# A nanobody against a thioredoxin family protein from Paraburkholderia

Target sequence: MTPITLYHDGCSICVAVVESMDTLIDKTRFALRVVNLSERREAVAEAEALHVSRLPSLVFGGQVIEIDPHAPISDFRAPEWHVGPSPESL

Starting nanobody (VHH): EVQLVESGGGLVQPGRSLTLSCAASGFTVDKYLMGWYRQAPGKQRELVAAILSDSTYYADSVKGRFTISRDNAKNSIYLQMNSLRPEDTALYYCAAFDFSNLRYYWGQGTQVTVSS

A model of the two together, with the target as the first chain:
């Protein structure tokens, strides 16, 4: 079985794509993993390293297929400078 | 063999309407992620509208003006384009994503030109 990953942003059409992929994919040929980058921003860097540039995208065998892409993946990066440990500098 | 044939493009004045059609063969449109894309000279191809099952998507630039629809009996999708603007000028493509084979099929495109 070929592993595949679907990266998406959780919008309504993305949810429909996820549901259709899960229903229609040939599970004898493909093992589907689904990653919602709005919920798992830590996975953005791994997706970018795999050459994902827009969402939703399907990745398998080193190939990226953009599926009705509507959002740049960069919108989902964690803020570069962030409120991680907030200093409460007040 | 999978084929997508677009029609309905043309030259129109701003503010007018056009309906694009895409006739599909070799698959049923209700099983595929169907969409309309457009590409203006010097720009990247962009998604305009998509339909899958009962869900639709529209690019912000066309919301409220364009409507995608599907007719399963005619195995076709349509794009109703109202209130056309010069920036809508592009080559419009019908596209279908095959979930079983994980690939897109594309039509050859139909030109829409909006000029005053």
């Amino acid at each position: 079985m070929t592993p595949i990953t679907l990266y998406h942003d959780g919008c309504s059409i993305c949810v429909a794509v996820v549901e259709s992929m899960d229903t229609l994919i040939d599970k004898t040929r493909f093992a589907l993993r689904v990653v919602n980058l709005s919920e798992r921003r830590e996975a953005v860097a791994e997706a970018e390293a795999l050459h994902v540039s827009r969402l939703p995208s399907l990745v398998f065998g080193g190939q990226v297929i953009e599926i009705d892409p509507h959002a740049p993946i960069s919108d989902f990066r964690a803020p570069e400078w962030h409120v991680g440990p907030s200093p409460e500098s007040l | 063999e999978v084929q997508l044939v677009e029609s309905g493009g043309g030259l129109v004045q701003p503010g007018r309407s056009l309906t694009l059609s895409c006739a599909a063969s070799g698959f049923t449109v209700d099983k595929y992620l169907m969409g309309w894309y457009r590409q203006a000279p010097g720009k990247q191809r962009e998604l305009v509208a998509a339909i899958l099952s009962d869900s639709t998507y529209y690019a912000d630039s066309v919301k409220g003006r364009f409507t995608i629809s599907r007719d399963n009996a005619k195995n076709s999708i349509y794009l109703q384009m109202n209130s056309l603007r010069p920036e809508d000028t592009a080559l419009y493509y019908c596209a279908a994503f095959d979930f079983s084979n994980l690939r897109y099929y594309w039509g050859q495109g139909t030109q829409v030109t909006v000029s005053s």

The site on this thioredoxin family protein combines a helical stretch from Ser12 to Leu24, strands bearing Phe30, Leu58, Phe60, Ile65 and Glu66, and a loop from Ile67 to His70. Much of it is nonpolar, with acidic side chains at Glu19, Glu66 and Asp68.

In the starting binder, Leu52, Ser55 and Tyr57 of CDR2 meet the early part of the helix. Phe97, Phe99 and Leu102 of CDR3 cover nonpolar surface, while Leu33, Tyr37, Leu47 and Tyr104 gather around the target's Asp68. Numbering is sequential along each chain and follows no antibody scheme.

All structures and binding effects here are computed, not measured, and may be mistaken. Each variant is built on and compared with the template, the best design up to that point.

## 1. L102Y

Swapping in L102Y is predicted to weaken binding. Leu102 of CDR3 sits among the target's Met21, Phe30, Leu58 and Phe60, whereas the tyrosine variant cannot be placed reliably. A longer side chain with a polar tip probably suits this nonpolar pocket poorly. Leucine stays.

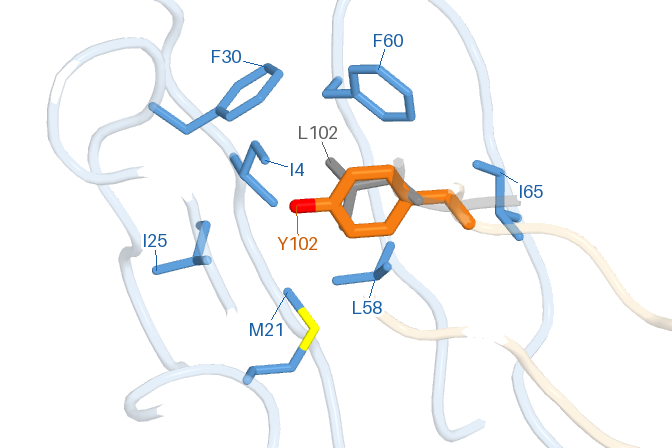
L102Y beside target Met21, Phe30, Leu58 and Phe60, with the old side chain in gray, the new one in orange and target residues in blue. Here and below, any dashes link polar atoms that lie close in one sampled model; only those that persist from model to model count as bonds in the text.

## 2. S100T

With S100T in place, predicted binding stays about level. Ser100 of CDR3 only grazes target Leu24, Arg29 and Phe30, and threonine grazes Leu24 alone. The added methyl group seems to find little to cover at this edge, and the template is unchanged.

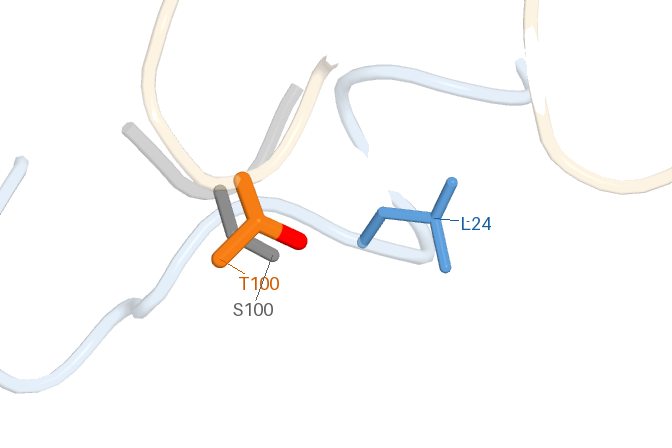
S100T beside target Leu24.

## 3. F97Y

F97Y, placed in the template, shifts predicted binding unfavorably. Phe97 of CDR3 rests against target Ile67, but the variant has no dependable pose. The new hydroxyl may have to shed its water without finding a hydrogen-bond partner on this nonpolar surface. Phenylalanine is kept.

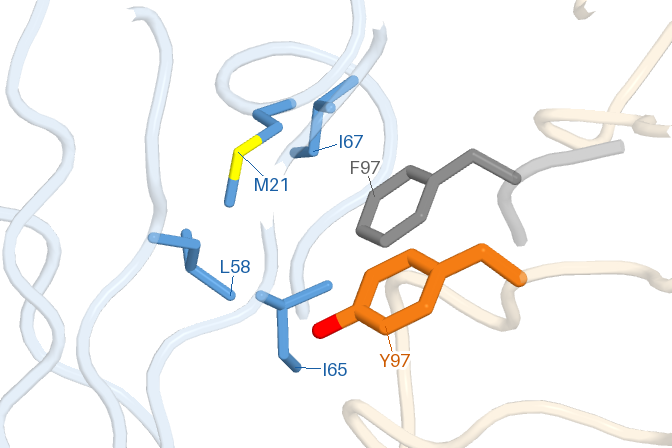
F97Y with target Met21, Leu58, Ile65 and Ile67.

## 4. Y104K

For the Y104K variant, binding is expected to stay roughly level with the template. Tyr104 of CDR3 lies against target Ile67 and hydrogen-bonds to the backbone and side chain of Asp68. Lysine instead forms a salt bridge with Asp68 and a hydrogen bond to the target's Glu66 backbone. The new polar contacts appear to offset the lost ones, and tyrosine remains.

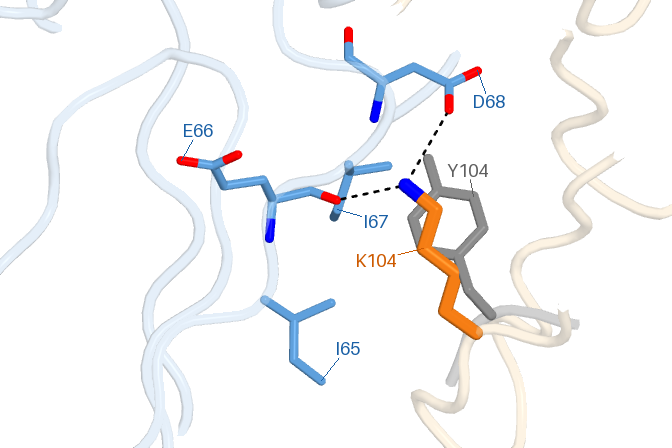
Y104K along target Ile65, Glu66, Ile67 and Asp68.

## 5. F99L/Y104I

The model estimates that F99L/Y104I greatly diminishes binding. In the template's CDR3, Phe99 spans target Val17, Ser20, Met21 and Leu24, while Tyr104 bonds to target Asp68. The variant's placement is uncertain. Leucine offers less surface than phenylalanine and the isoleucine side chain cannot hydrogen-bond, so either may contribute. Neither is kept.

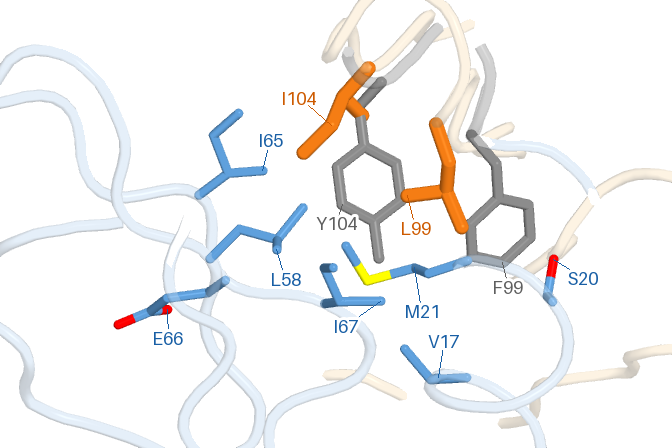
F99L/Y104I with target Val17, Ser20, Met21, Ile65 and Ile67.

## 6. S55K/F99Q

The effect of S55K/F99Q is to lower predicted affinity sharply. Ser55 of CDR2 touches target Ile13 and binder Phe99 covers the helix further along, but no convincing complex emerges for the variant. A polar amide probably serves that largely nonpolar face badly, although the long lysine may share the cost. The template stands.

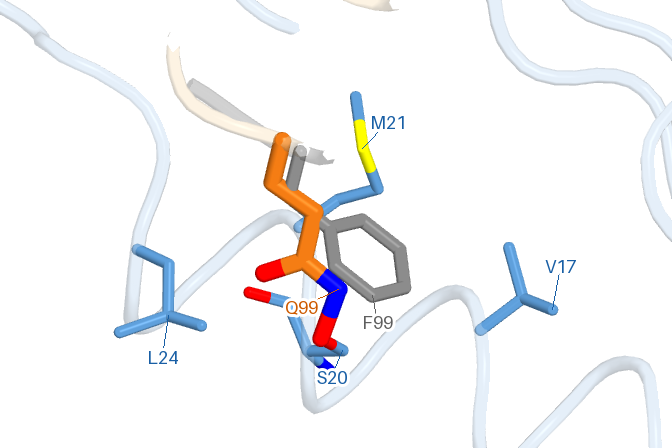
F99Q against target Val17, Ser20, Met21 and Leu24.

## 7. N101D

Swapping in N101D is predicted to leave binding about as strong as before. Asn101 of CDR3 brushes target Arg29, and aspartate makes no lasting contact. An opposite charge nearby does not guarantee a salt bridge, especially where water can compete. Asparagine is retained.

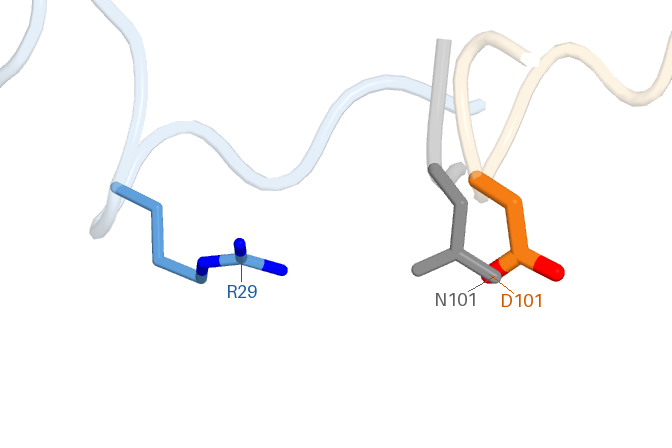
N101D near target Arg29.

## 8. F97M

With F97M in place, predicted binding falls. The template's Phe97 ring presses on target Ile67, while the methionine variant cannot be positioned with confidence. Methionine is also nonpolar, so the result suggests that the flat, rigid shape of the ring matters too. Phe97 stays.

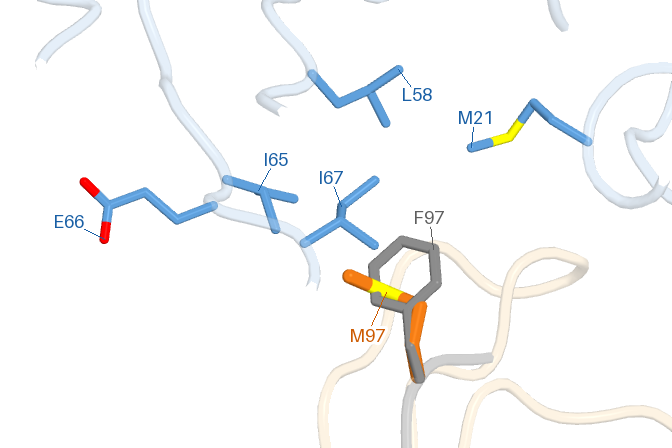
F97M, laid onto the template's pose, with target Met21, Leu58, Ile65 and Ile67.

## 9. L33Y

L33Y, placed in the template, shifts predicted binding favorably. Leu33 of CDR1 merely leans on target Asp68. Tyrosine lies against target Glu66 and Ile67 and hydrogen-bonds to the backbone at Glu66 and Asp68. A ring with a polar tip plausibly suits a segment that offers both nonpolar surface and free backbone groups.

The binder also moves. Its Ser55 and Tyr57 gain contact with target Asp68, and Tyr57 bonds to target Arg54. In exchange, its Tyr37 loses a hydrogen bond to Asp68, its Leu47 leaves that residue, and its Leu52 leaves target Ala16. This variant becomes the template.

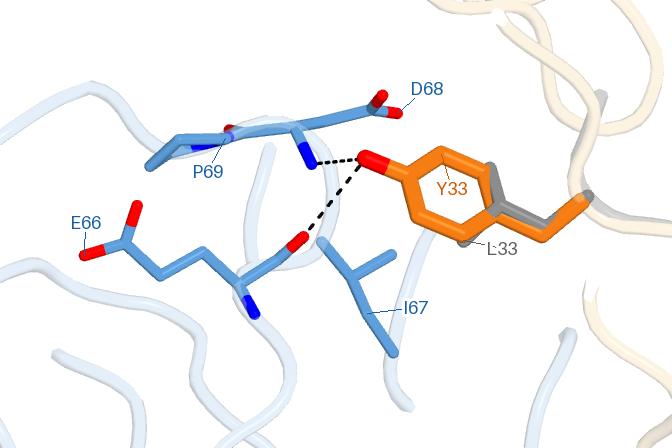
L33Y with target Glu66 to Pro69, the old binder laid onto the new pose.

## 10. S53R

For the S53R variant, binding is expected to increase over the template. Ser53 of CDR2 skims target Ser20, and arginine only skims Ala16, Glu19 and Ser20, so direct contacts do not explain the gain. Attraction to the acidic Glu19 may help.

The pose adjusts again. Binder Tyr33 trades its bond to the target's Glu66 backbone for one to the Asp68 side chain, and binder Leu47 returns to Asp68. The recently gained hydrogen bonds of binder Ser55 and Tyr57 disappear. S53R joins L33Y in the template.

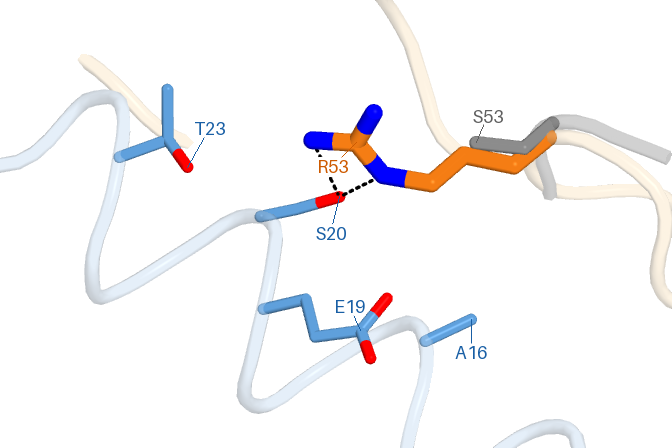
S53R with target Ala16, Glu19, Ser20 and Thr23, the old binder laid onto the new pose.

## 11. R53D/F99E

By the model's estimate, R53D/F99E severely reduces binding, and no trustworthy pose results. Aspartate replaces an arginine near target Glu19, and glutamate replaces the ring covering target Val17, Met21 and Leu24. Charge repulsion and the cost of burying a carboxylate are both plausible, but cannot be separated here. The pair is dropped.

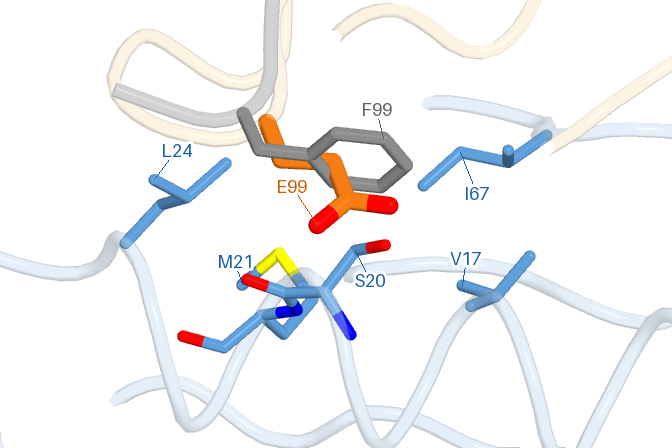
F99E, laid onto the template's pose, with target Val17, Ser20, Met21 and Leu24.

## 12. A50W

A50W lowers predicted affinity by a wide margin. Ala50 of CDR2 is just within reach of target Ile13 and Asp68, and the tryptophan variant finds no well-defined placement. Light contact need not mean spare room, and an indole probably crowds this gap. Alanine remains.

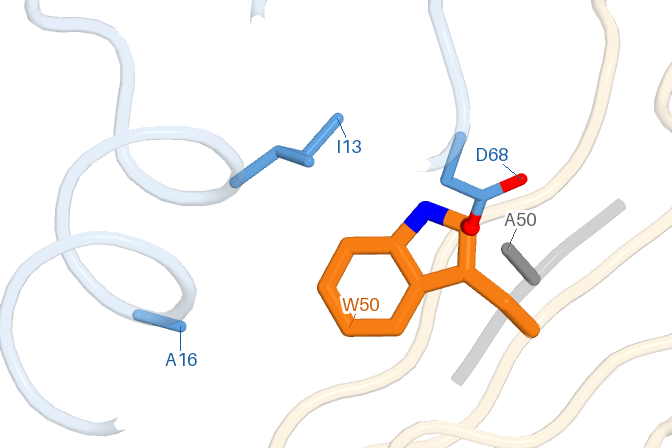
A50W with target Ile13, Ala16 and Asp68.

## 13. R53L/Y57F

Swapping in R53L/Y57F is predicted to leave a much weaker binder. In CDR2, Arg53 lies near target Glu19, and Tyr57 rests on target Ile13, Asp68 and His70. The variant's pose is unresolved. Removing a charge and a hydroxyl may suit these partly polar surroundings poorly, but the contacts do not show which matters more. Neither substitution is adopted.

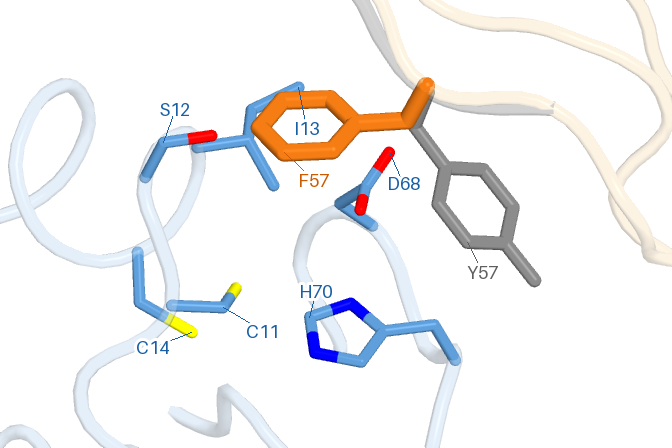
Y57F, laid onto the template's pose, with target Ser12, Ile13, Asp68 and His70.

## 14. L52I

With L52I in place, computed binding drops. Leu52 of CDR2 touches target Ile13, Ala16 and Val17. Isoleucine loses Ile13, and binder Tyr33 loses its bond to the target's Asp68 side chain. Branching closer to the backbone may alter how CDR2 sits on the helix. Leucine is kept.

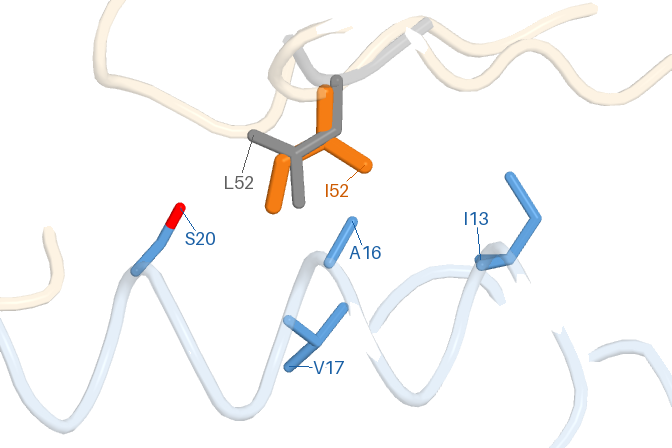
L52I against target Ile13, Ala16, Val17 and Ser20.

## 15. Y104V

Y104V, placed in the template, shifts predicted binding strongly for the worse. In the current pose, binder Tyr104 lies along target Ile65 and Glu66 and bonds to the Glu66 backbone. The valine variant yields no reliable arrangement. Since lysine is tolerated in the starting design, the position may need reach and polarity more than a ring. Tyrosine stays.

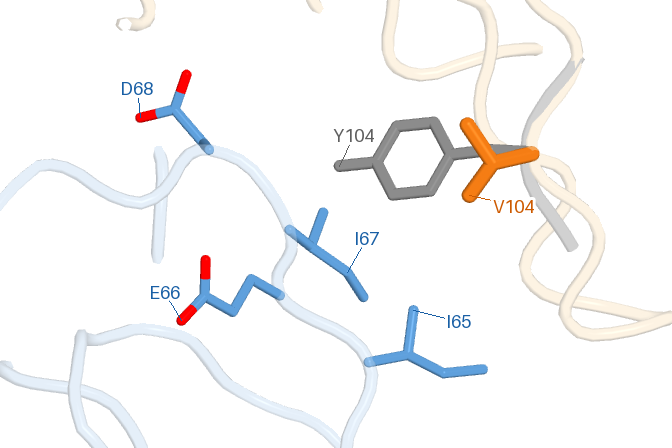
Y104V, laid onto the template's pose, with target Ile65 to Asp68.

## 16. Y33Q/Y104I

For the Y33Q/Y104I variant, binding is expected to fall far below the template. Binder Gln33 bonds to the target backbone at Glu66 and Asp68 and touches Ile67, but lacks tyrosine's hold on the Asp68 side chain. Binder Ile104 retains only target Ile65.

As the pose shifts, binder Leu52 leaves target Ile13 and Ala16, and new contacts, such as binder Ser55 with Asp68, apparently fail to compensate. Either substitution could be responsible, and both are set aside.

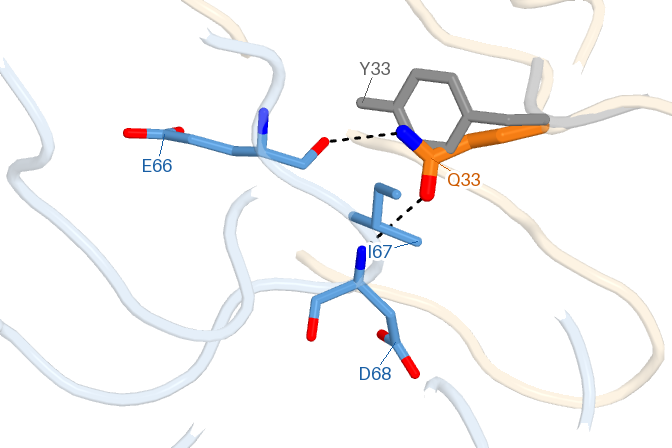
Y33Q with target Glu66, Ile67 and Asp68, the old binder laid onto the new pose.

## 17. S55Q/Y57H

The model estimates that S55Q/Y57H boosts binding. In CDR2, Gln55 keeps serine's contact with target Ile13 and extends to hydrogen-bond with target Ser12. His57 still lies against target Asp68 and His70 and adds a hydrogen bond to Asp68, although both it and binder Leu52 lose Ile13. Polar groups of suitable reach probably account for the gain, which belongs to the pair jointly. Both enter the template.

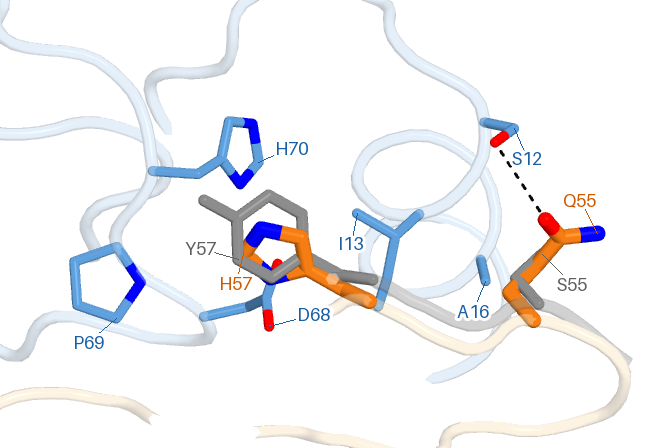
S55Q/Y57H with target Ser12, Ile13, Asp68 and His70.

## 18. Y33I/L52F

The effect of Y33I/L52F is a large loss of predicted affinity. Binder Ile33 touches target Val17 but gives up tyrosine's contacts with Ile67 and Asp68, and binder His57 also lets go of Asp68. Binder Phe52 covers more helix than leucine, adding target Ser20 and Leu24, and binder Tyr104 reaches Ile67 and the Asp68 backbone. These gains seem not to repay the loosened grip on the carboxylate, though neither substitution is tested alone. The template is unchanged.

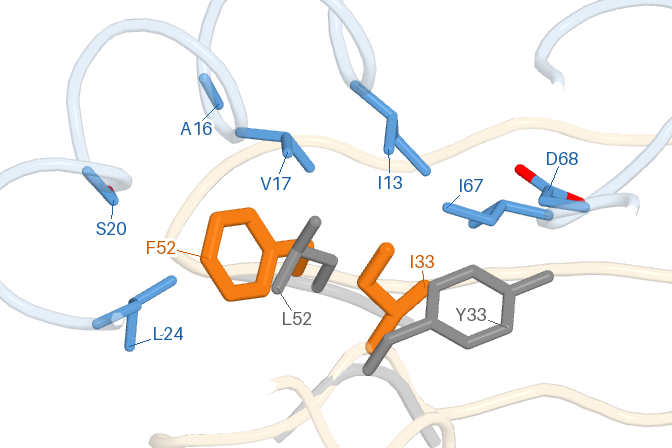
Y33I/L52F with target Ala16, Val17, Ser20, Leu24, Ile67 and Asp68.

## 19. F97V

Swapping in F97V is predicted to weaken binding greatly. Binder Phe97 bridges target Ile65 and Ile67, whereas valine reaches only Ile65. The binder slides, its Leu52 and Arg53 leaving target Ala16 for the region from Ser20 to Leu24. The ring may therefore help set the position of the whole interface. Phenylalanine is retained.

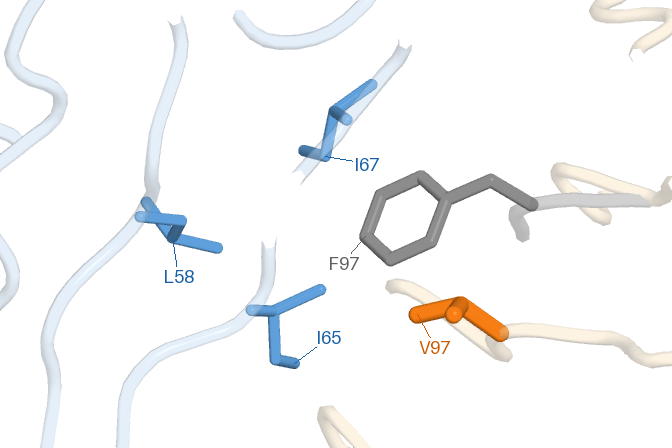
F97V with target Leu58, Ile65 and Ile67.

## The resulting design

The best design carries L33Y/S53R/S55Q/Y57H: EVQLVESGGGLVQPGRSLTLSCAASGFTVDKYYMGWYRQAPGKQRELVAAILRDQTHYADSVKGRFTISRDNAKNSIYLQMNSLRPEDTALYYCAAFDFSNLRYYWGQGTQVTVSS

It is predicted to bind far better than the starting nanobody, with moderate confidence in the modelled interface. In this complex, binder Arg53 forms a salt bridge with target Glu19, and binder Ser100 bonds to the backbone of target Leu24.

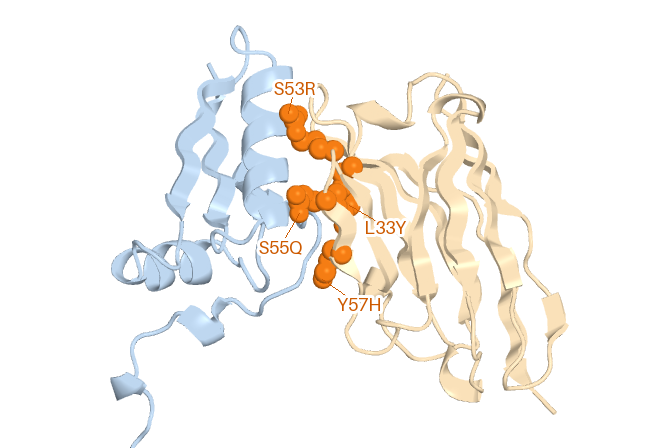
The whole final complex, with the target in pale blue, the binder in pale orange and side chains that differ from the start as orange spheres.

## What this target wants from a binder

The predictions favor a nonpolar core supplied by CDR3: Phe97 across target Ile65 and Ile67, Phe99 on the helix at target Met21 and Leu24, and Leu102 in the pocket by target Phe30, Leu58 and Phe60. At binder position 97, phenylalanine outperforms tyrosine, methionine and valine. The case for Phe99 is less direct, since it is only ever replaced alongside another residue.

Around that core, they favor side chains that both pack and make polar contacts. Binder Tyr33 and His57 engage target Asp68, Gln55 reaches target Ser12, Arg53 faces target Glu19, and a long residue with a polar end at 104 follows the target's Glu66 backbone.

They disfavor added polarity in the core, great bulk at binder position 50, and β-branched side chains at 52, 97 and 104. Conservative substitutions at the peripheral positions 100 and 101 make little predicted difference.